A nanobody against a helical face of a sigma factor

A phenylalanine sits in the middle of this site, on a helical surface where other aromatic rings and valines lie among charged side chains. The target is an RNA polymerase sigma factor from Bacillota, possibly a single domain of it, and the binder is a nanobody.

Target sequence: MDVSSIADWLSLFFQGVEAVDHELTLLIKEARGGSEEAFSALVSRYKGQVFRHAYAMMNDRGEAEDVAQEAFVKAFYSLSKLDNDFAFVSWLTRIVSNLCYDRLKKNKKNKYVQMENLEQNSLRHSSSPIDSSNTKLIIQEAMKKLSFEHRSALVLRDVQGYSYEEISGILKIPIGTVKSRINTARGILKKELSRGDENE

Starting nanobody: QVQLAESGGGLVQPGGSLRLSCSASGGNGSIIDMGWYRQAPGKQRELVASILLFLKGATNYADSVKGRFTISRDNVEKRVYLEMNNLKPEDTAVYYCNAESFIDDYWGQGTQVTVSS

Predicted complex (target, then binder):
């Protein structure tokens, strides 16, 4: 596998890289003003991006659907807390990240009562461009080796396509920390994906 | 795999009313949005109305039907209705039920609505 293209691999597998769409500033303004029609349009526009983020973090379709729905529910009831229209996407992204954190923290506490095959059953008929069960398992196991902090930075960069500056703002960490987390995460994945190829 | 069952189409005079119904069954994913699209001969399929199946049911309407059509839902049965009032000849089309999850779209077979004197 071409190790210089880990980001390309993640983008293809998770159908990522379509980054922030700033053309919707008017729609966001209308939704902040109380338009339910505008909010419905925002859900339609961002449902795929929100799901892909959650799925890359949770590695379970059912958990990702639950996170995505809860993110839009929280957004709906918290829209007045948004400082300006240009912050909507990063604000929504932070909601998704926090929900993923909370669920992963709970899953870690309950791992011995967790059904071992739940994640495998929830991935049937994935919409990923790379949808072989063998490739999927390899990527899933590699992503599981990442800490939450490394995985979060990697997903925002290589699946969602945010700049380092945007990621720094979303995660509330210094830009140098963003760069180091992404570099470390890519290194870990490179090693794990090479091992996955050998185990086939 | 989600299956959609549509009903309520037919022939009606201008100014008349129809009520379309669509139910969703099956599938493993959560349906988050349902609605109606229409396609007249030689034209592109266009959104008519949609409604979220979560939250308080935020709706979206095409400008051409606002004030005349009303979409509503029954989340218990995963069913949506389109009340079409003051129908015009330009509303003549095949109407398709649509259901969406976060990653998949599902479509009904379509039901003909014809508005003609």
């Amino acid at each position: 596998m071409d190790v210089s293209s880990i980001a390309d691999w993640l983008s293809l597998f998770f159908q990522g890289v379509e980054a922030v769409d700033h053309e919707l500033t008017l729609l966001i303004k209308e939704a902040r003003g109380g338009s339910e029609e505008a909010f419905s349009a925002l859900v339609s526009r961002y449902k795929g991006q929100v799901f892909r983020h959650a799925y890359a973090m949770m590695n379970d379709r059912g958990e990702a659907e639950d996170v995505a729905q809860e993110a839009f529910v929280k957004a709906f009831y918290s829209l007045s807390k948004l400082d300006n229209d240009f912050a909507f996407v990063s604000w929504l992204t932070r909601i998704v990240s926090n929900l993923c954190y909370d669920r992963l923290k709970k899953n870690k506490k309950n791992k011995y009562v967790q059904m071992e095959n739940l994640e495998q059953n929830s991935l049937r008929h994935s919409s990923s461009p790379i949808d072989s069960s063998n490739t999927k398992l390899i990527i899933q196991e590699a992503m599981k080796k990442l800490s939450f902090e490394h995985r979060s930075a990697l997903v925002l960069r290589d699946v969602q396509g945010y700049s380092y500056e945007e990621i720094s703002g979303i995660l509330k960490i210094p830009i140098g920390t963003v760069k180091s987390r992404i570099n470390t995460a890519r290194g870990i994945l490179k090693k794990e994906l090479s091992r996955g190829d050998e185990n086939e | 795999q989600v299956q959609l069952a549509e009903s309520g189409g037919g022939l009606v005079q201008p100014g008349g009313s129809l009520r379309l119904s669509c139910s969703a069954s099956g599938g493993n994913g959560s349906i988050i949005d349902m609605g109606w699209y229409r396609q007249a001969p030689g034209k592109q399929r266009e959104l008519v109305a949609s409604i979220l199946l979560f939250l308080k049911g935020a709706t979206n309407y095409a400008d051409s039907v606002k004030g005349r059509f009303t979409i509503s839902r029954d989340n218990v049965e995963k069913r949506v209705y389109l009340e079409m009032n003051n129908l015009k000849p330009e509303d003549t089309a095949v109407y398709y039920c649509n259901a969406e999850s976060f990653i998949d779209d599902y479509w009904g077979q379509g039901t003909q609505v014809t508005v003609s004197s």

Every structure and change in binding described here comes from a computer model, and none is measured. Numbering runs sequentially along each chain and follows no antibody scheme.

That central phenylalanine is the target's F72. At the start, the binder's CDR2 loop lies against F39, V43, F72, V73 and F76, while CDR3 reaches across F72 toward F51, K47 and R61. Each mutant is made from, and compared with, the best design so far, which we call the working design. Mutations always belong to the binder.

We begin with F54N, in CDR2, where the phenylalanine rests against the target's Q69, F72 and V73. Should the binder carry this mutation, its predicted affinity will fall sharply. The model can no longer place the binder reliably. A small polar amide is probably a poor substitute for a ring on this largely greasy patch.

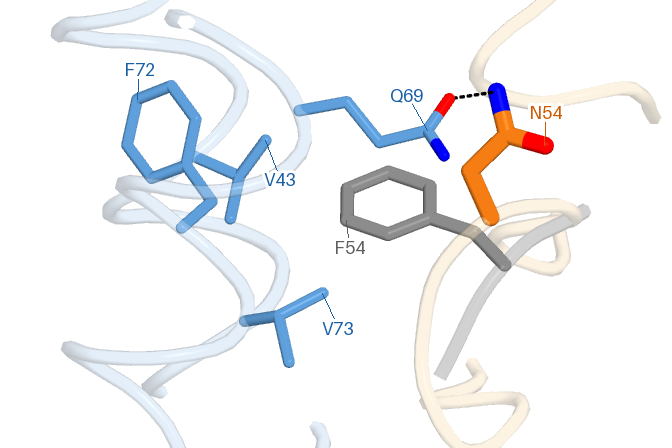
F54N beside the target's V43, Q69, F72 and V73, with the old side chain gray, the new one orange and target residues blue. The close-ups each come from a single predicted structure, whose polar contacts are dashed; the discussion ignores those that don't recur across predictions.

F102L changes the CDR3 ring that lies among the target's K47, F51, E65, A68, Q69 and F72. Bearing this substitution, the binder is predicted to bind far less strongly, and its position becomes uncertain. Leucine is hydrophobic too, so the likely loss is the broad, flat surface that reaches both target phenylalanines.

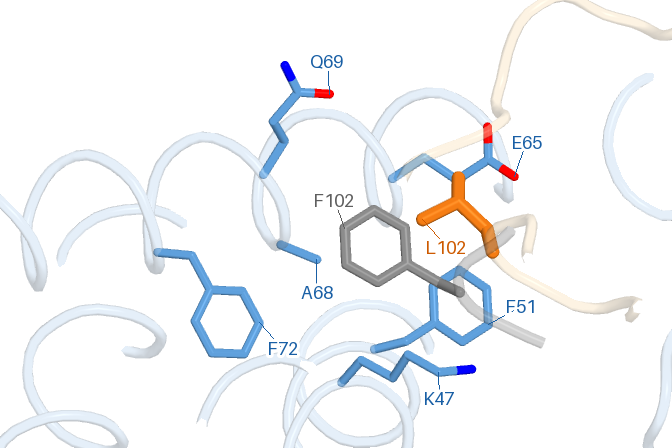
F102L, laid onto the earlier design's pose, with the target's F51, F72 and neighbors.

F54Y adds a hydroxyl to the ring that meets the target's Q69, F72 and V73. Compared with the working design, it is predicted to reduce affinity greatly. No dependable arrangement emerges. Aromatic character is evidently not enough, perhaps because the hydroxyl finds neither room nor a hydrogen-bonding partner.

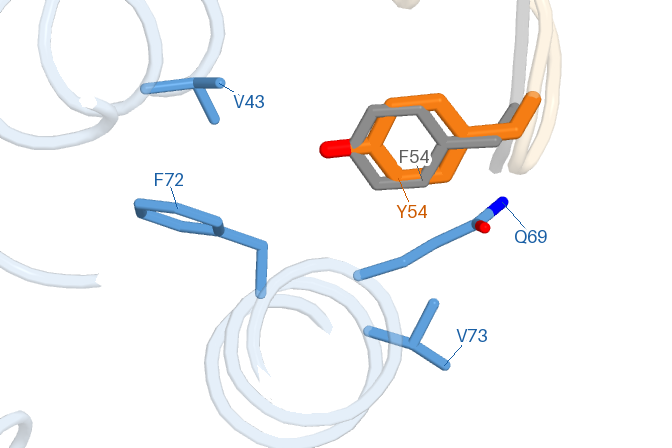
F54Y with the target's V43, Q69, F72 and V73.

The next mutant combines F54H, at that same ring, with S101D in CDR3, where the serine's backbone hydrogen-bonds to the target's K47. Modelled engagement of the target wanes severely, leaving the complex ill defined. We cannot separate the mutations, although histidine's polar ring fits the idea that position 54 dislikes polarity.

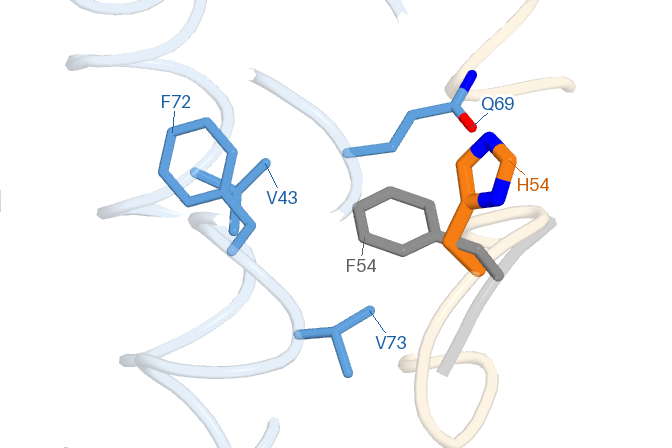
F54H with the target's V43, Q69, F72 and V73.

S30V alters a CDR1 serine that grazes the target's E65, and L55M alters a CDR2 leucine nestled against F39, V73 and F76. Taken together, they are expected to make the binder hold less tightly. V30 gains contact and a backbone hydrogen bond with E65, and M55 keeps the leucine's partners, while the framework's N60 loses the target's E37. That loss or methionine's flexibility may matter, but the contacts give no clear explanation.

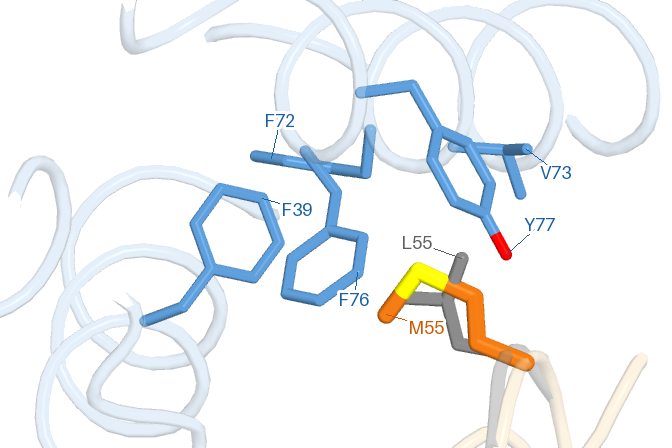
L55M with the target's F39, F72, V73, F76 and Y77.

T59N changes a CDR2 residue only lightly in touch with the target's E36, E37 and S40. With this mutation, predicted affinity rises. The asparagine is just as peripheral, and the binder's A58 even loosens its contact with E36, so the contacts do not account for the gain. This mutant becomes the working design.

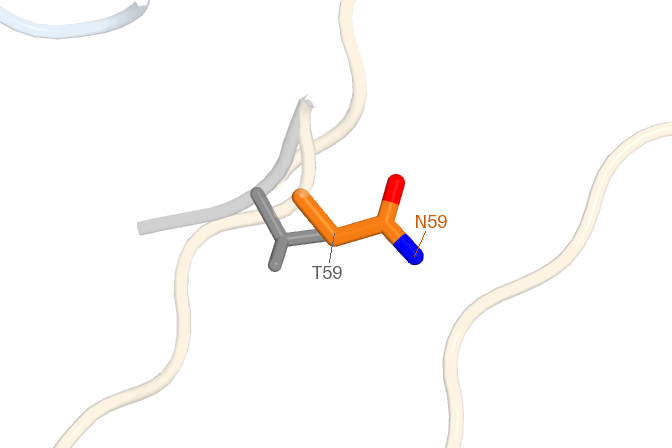
T59N, with no target residue near enough to draw.

G29S, at a CDR1 glycine skimming the target's R61 and E65, comes with F102D, at the ring between the target's F51 and F72. Bearing both, the binder is predicted to bind much less strongly, and the model finds no firm placement. Aspartate is the likelier cause, since it removes the ring and puts a negative charge near E65, but G29S is not tested separately.

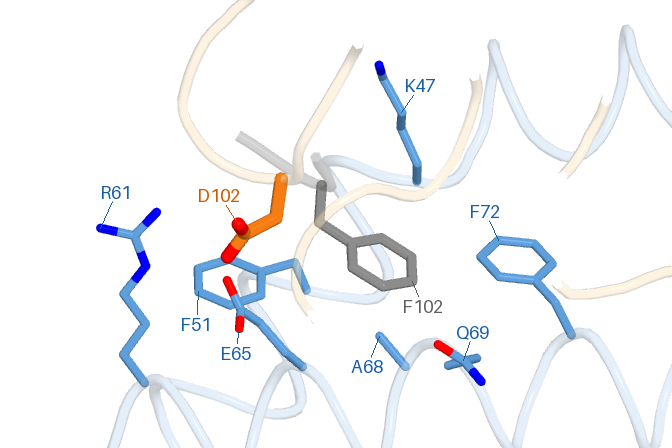
F102D, laid onto the earlier design's pose, with the target's F51, E65, F72 and neighbors.

G57R puts a long, positive side chain on a CDR2 glycine that brushes the target's E36. It is predicted to preserve affinity at about the working design's level. The arginine forms no salt bridge with E36, although the backbone of the binder's A58 gains a hydrogen bond to S40. A nearby opposite charge does not guarantee a pairing, and the mutation is not kept.

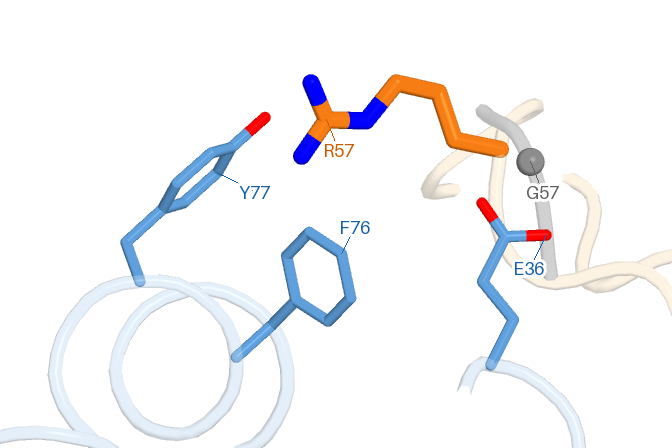
G57R with the target's E36, F76 and Y77.

F54T replaces the ring on the target's Q69, F72 and V73, while E100D shortens the CDR3 glutamate that forms a salt bridge with K47. Computed engagement drops steeply, and the binder has no settled position. Threonine probably covers too little of the patch, and aspartate may struggle to reach the lysine. Either could contribute.

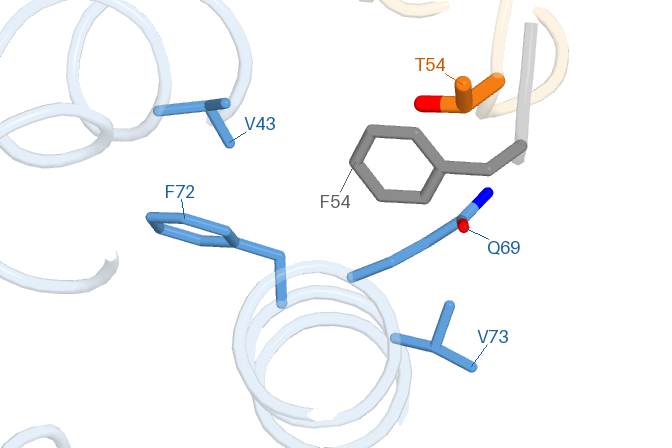
F54T with the target's V43, Q69, F72 and V73.

A58V enlarges a CDR2 alanine now just touching the target's E36 and S40, and I103V trims a CDR3 isoleucine lying against F51 and R61. This mutant is expected to bind more tightly than the working design. V58 sits against E36, S40 and F76, while V103 keeps F51 and gives up R61. Extra nonpolar contact at F76 is a plausible reason, though neither mutation is isolated. Both are carried forward.

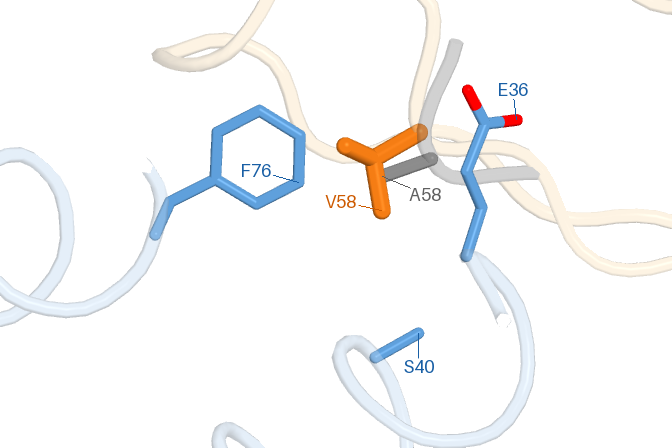
A58V with the target's E36, S40 and F76.

I32Y changes a CDR1 isoleucine that at this stage only skims the target's K47, and V58H replaces the valine against E36, S40 and F76. Should the binder carry both, its predicted affinity will fall a long way. Y32 presses against V43 and K47, and H58 keeps E36 and F76 but loses S40. The binder's S30 gains contact with E65 as F102 loses it, suggesting that the added bulk shifts the loops.

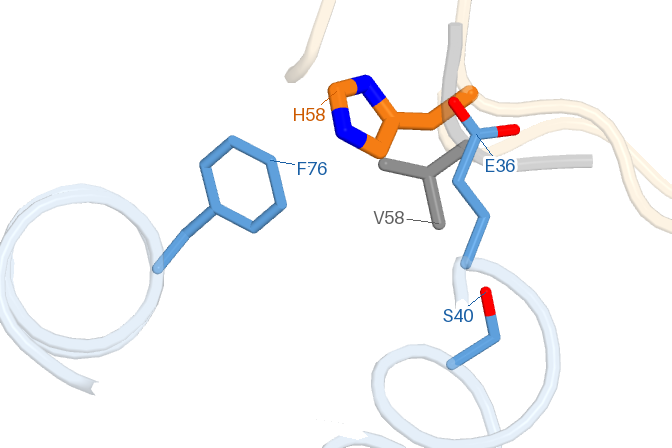
V58H with the target's E36, S40 and F76.

G29L and D105W enlarge two marginal residues, the glycine near the target's R61 and E65 and a CDR3 aspartate near K47. Bearing these substitutions, the binder is predicted to bind less strongly. Neither new side chain finds a lasting partner on the target. The cost may lie in loop shape, since glycine permits backbone angles that leucine does not, but the contacts cannot tell us.

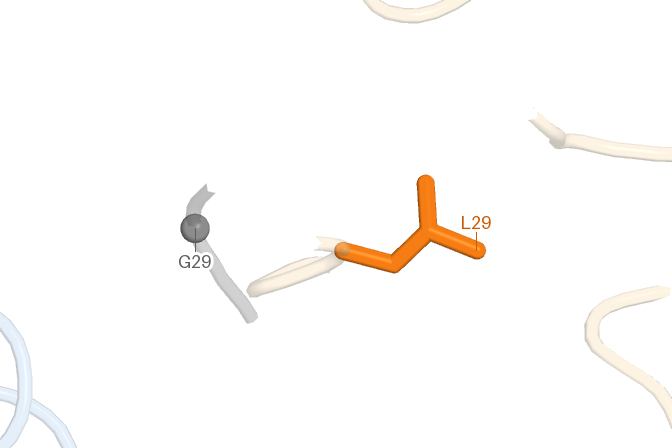
G29L, with the old binder laid onto the new pose and no target residue near enough to draw.

L52E puts a charge in place of the CDR2 leucine resting on the target's V43. Compared with the working design, it is predicted to reduce affinity drastically, and the docking becomes unreliable. A carboxylate is costly to strip of water, and a valine offers it nothing in return, which probably explains the result.

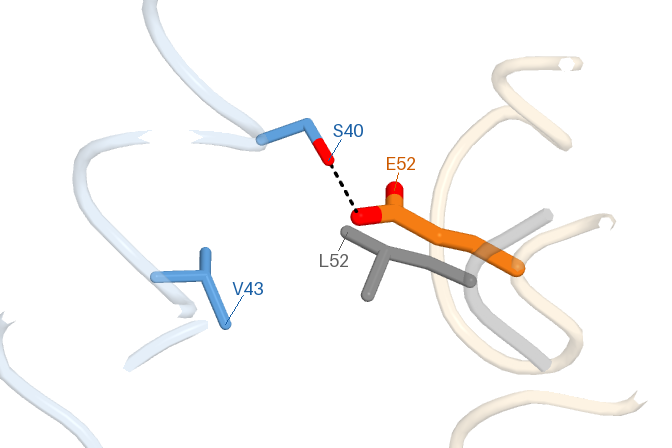
L52E with the target's S40 and V43.

L52A shrinks that leucine on the target's V43, while F102W enlarges the ring between F51 and F72. Predicted engagement of the target wanes. A52 has no steady partner, but W102 retains all of the phenylalanine's neighbors. Elsewhere the binder's V58 loses E36, its D63 comes near the like-charged E37, and its D105 gains a salt bridge with K47. Tryptophan appears to fit, and the uncovered V43 may be the cost, though we cannot apportion it.

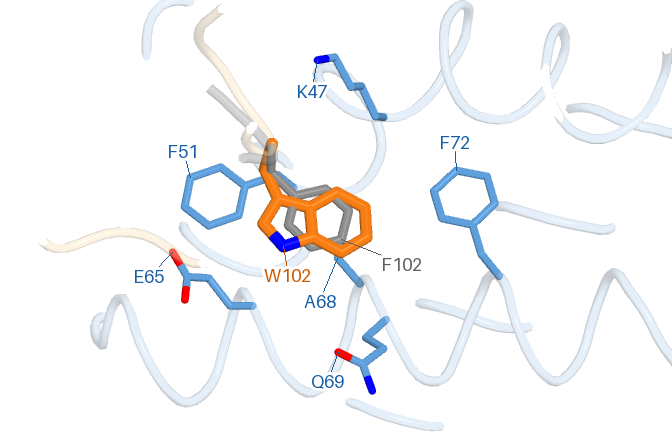
F102W with the target's K47, F51, E65, A68, Q69 and F72.

S30T changes a serine that by now hydrogen-bonds to the target's E65 through both backbone and side chain, and D105S removes the aspartate at the fringe of K47. This mutant is expected to bind more tightly, and it becomes the working design. T30 keeps both kinds of bond, while S105 makes no consistent contact. Threonine's branch might steady the loop, but no new contact explains the gain, and either mutation could be responsible.

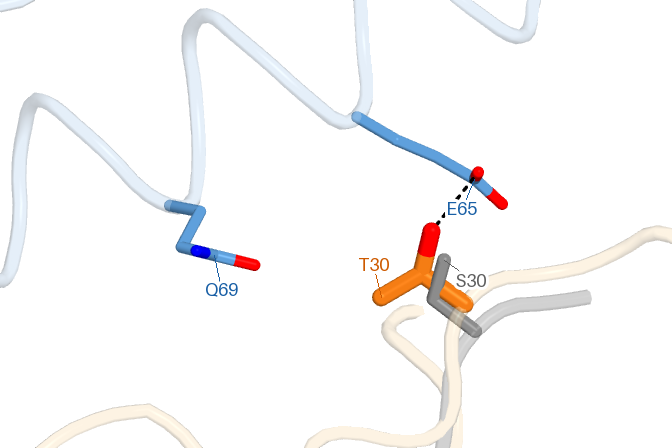
S30T with the target's E65 and Q69.

L52N and F102H bring polar groups to the leucine on the target's V43 and the ring between F51 and F72. With both in place, predicted affinity falls heavily, and the model cannot settle on a complex. Each probably weakens a hydrophobic contact, in keeping with earlier mutants at these positions, but their shares are unknown.

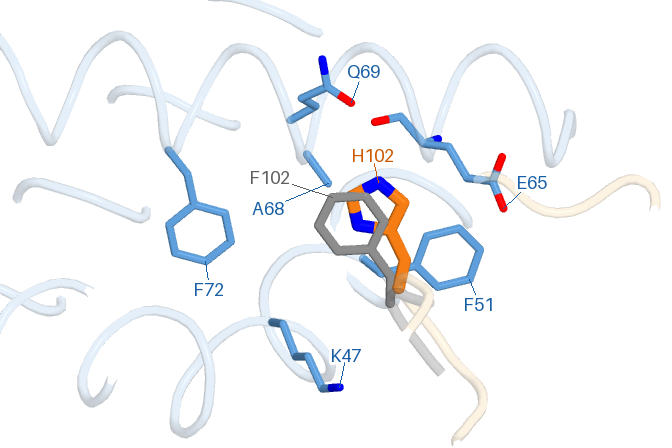
F102H, laid onto the earlier design's pose, with the target's F51, F72 and neighbors.

G57Y, at the glycine beside the target's E36, is paired with V58H, at the valine now touching E36 and F76. The binder is predicted to bind with about unchanged strength, so neither is kept. Y57 stays peripheral. H58 trades F76 for S40 and hydrogen-bonds to the backbone of E36, while the backbone of the binder's N59 also bonds to E36. These polar gains may offset the lost contact. Histidine's acceptability here hints that I32Y drove the earlier loss with V58H, although the backgrounds differ.

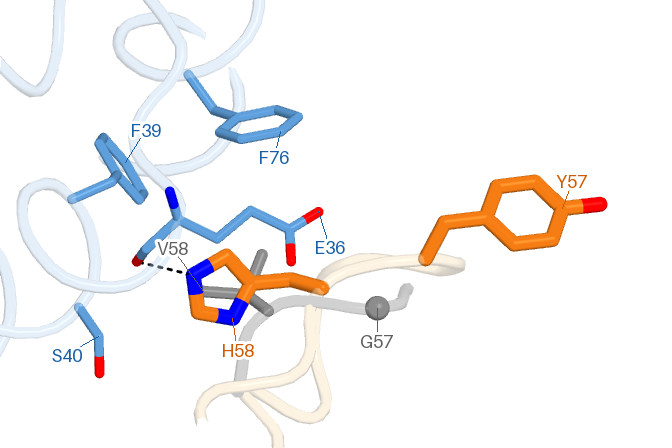
V58H and G57Y with the target's E36, F39, S40 and F76.

The best design overall therefore carries S30T, A58V, T59N, I103V and D105S. It is predicted to bind far better than the starting nanobody, with a confidently modelled interface.

Final sequence: QVQLAESGGGLVQPGGSLRLSCSASGGNGTIIDMGWYRQAPGKQRELVASILLFLKGVNNYADSVKGRFTISRDNVEKRVYLEMNNLKPEDTAVYYCNAESFVDSYWGQGTQVTVSS

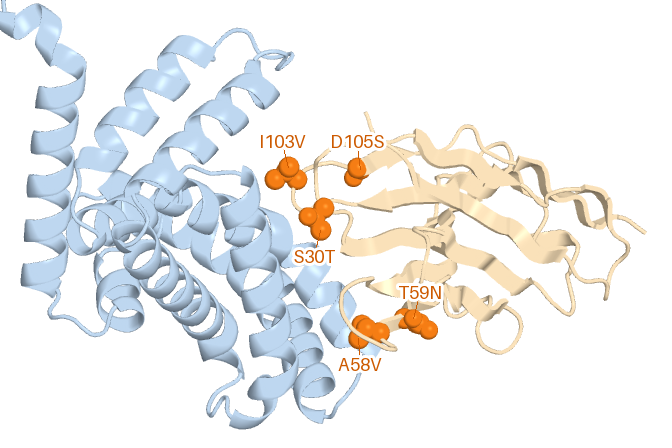
The final complex, with the target pale blue, the binder pale orange and the side chains that differ from the start as orange spheres.

What does this target want from a binder? The predictions favor a hydrophobic core, with phenylalanine at binder position 54 against the target's F72 and V73, and a large aromatic ring, preferably phenylalanine, at 102 between F51 and F72. They favor leucine at 52 on V43 and at 55 against F39, V73 and F76. The best design adds valines at 58 and 103, beside F76 and F51, though these are introduced only as a pair.

Around that core, the favored design pairs the binder's E100 with K47 and its framework K66 with E37. It also hydrogen-bonds to K47 through the backbone at 101, and to E65 through a small hydroxyl residue at 30. Position 57 appears to tolerate large side chains without benefit. The predictions argue against polar or smaller residues at 52, 54 and 102, including even tyrosine at 54, and more tentatively against added bulk at 29, 32 and 105.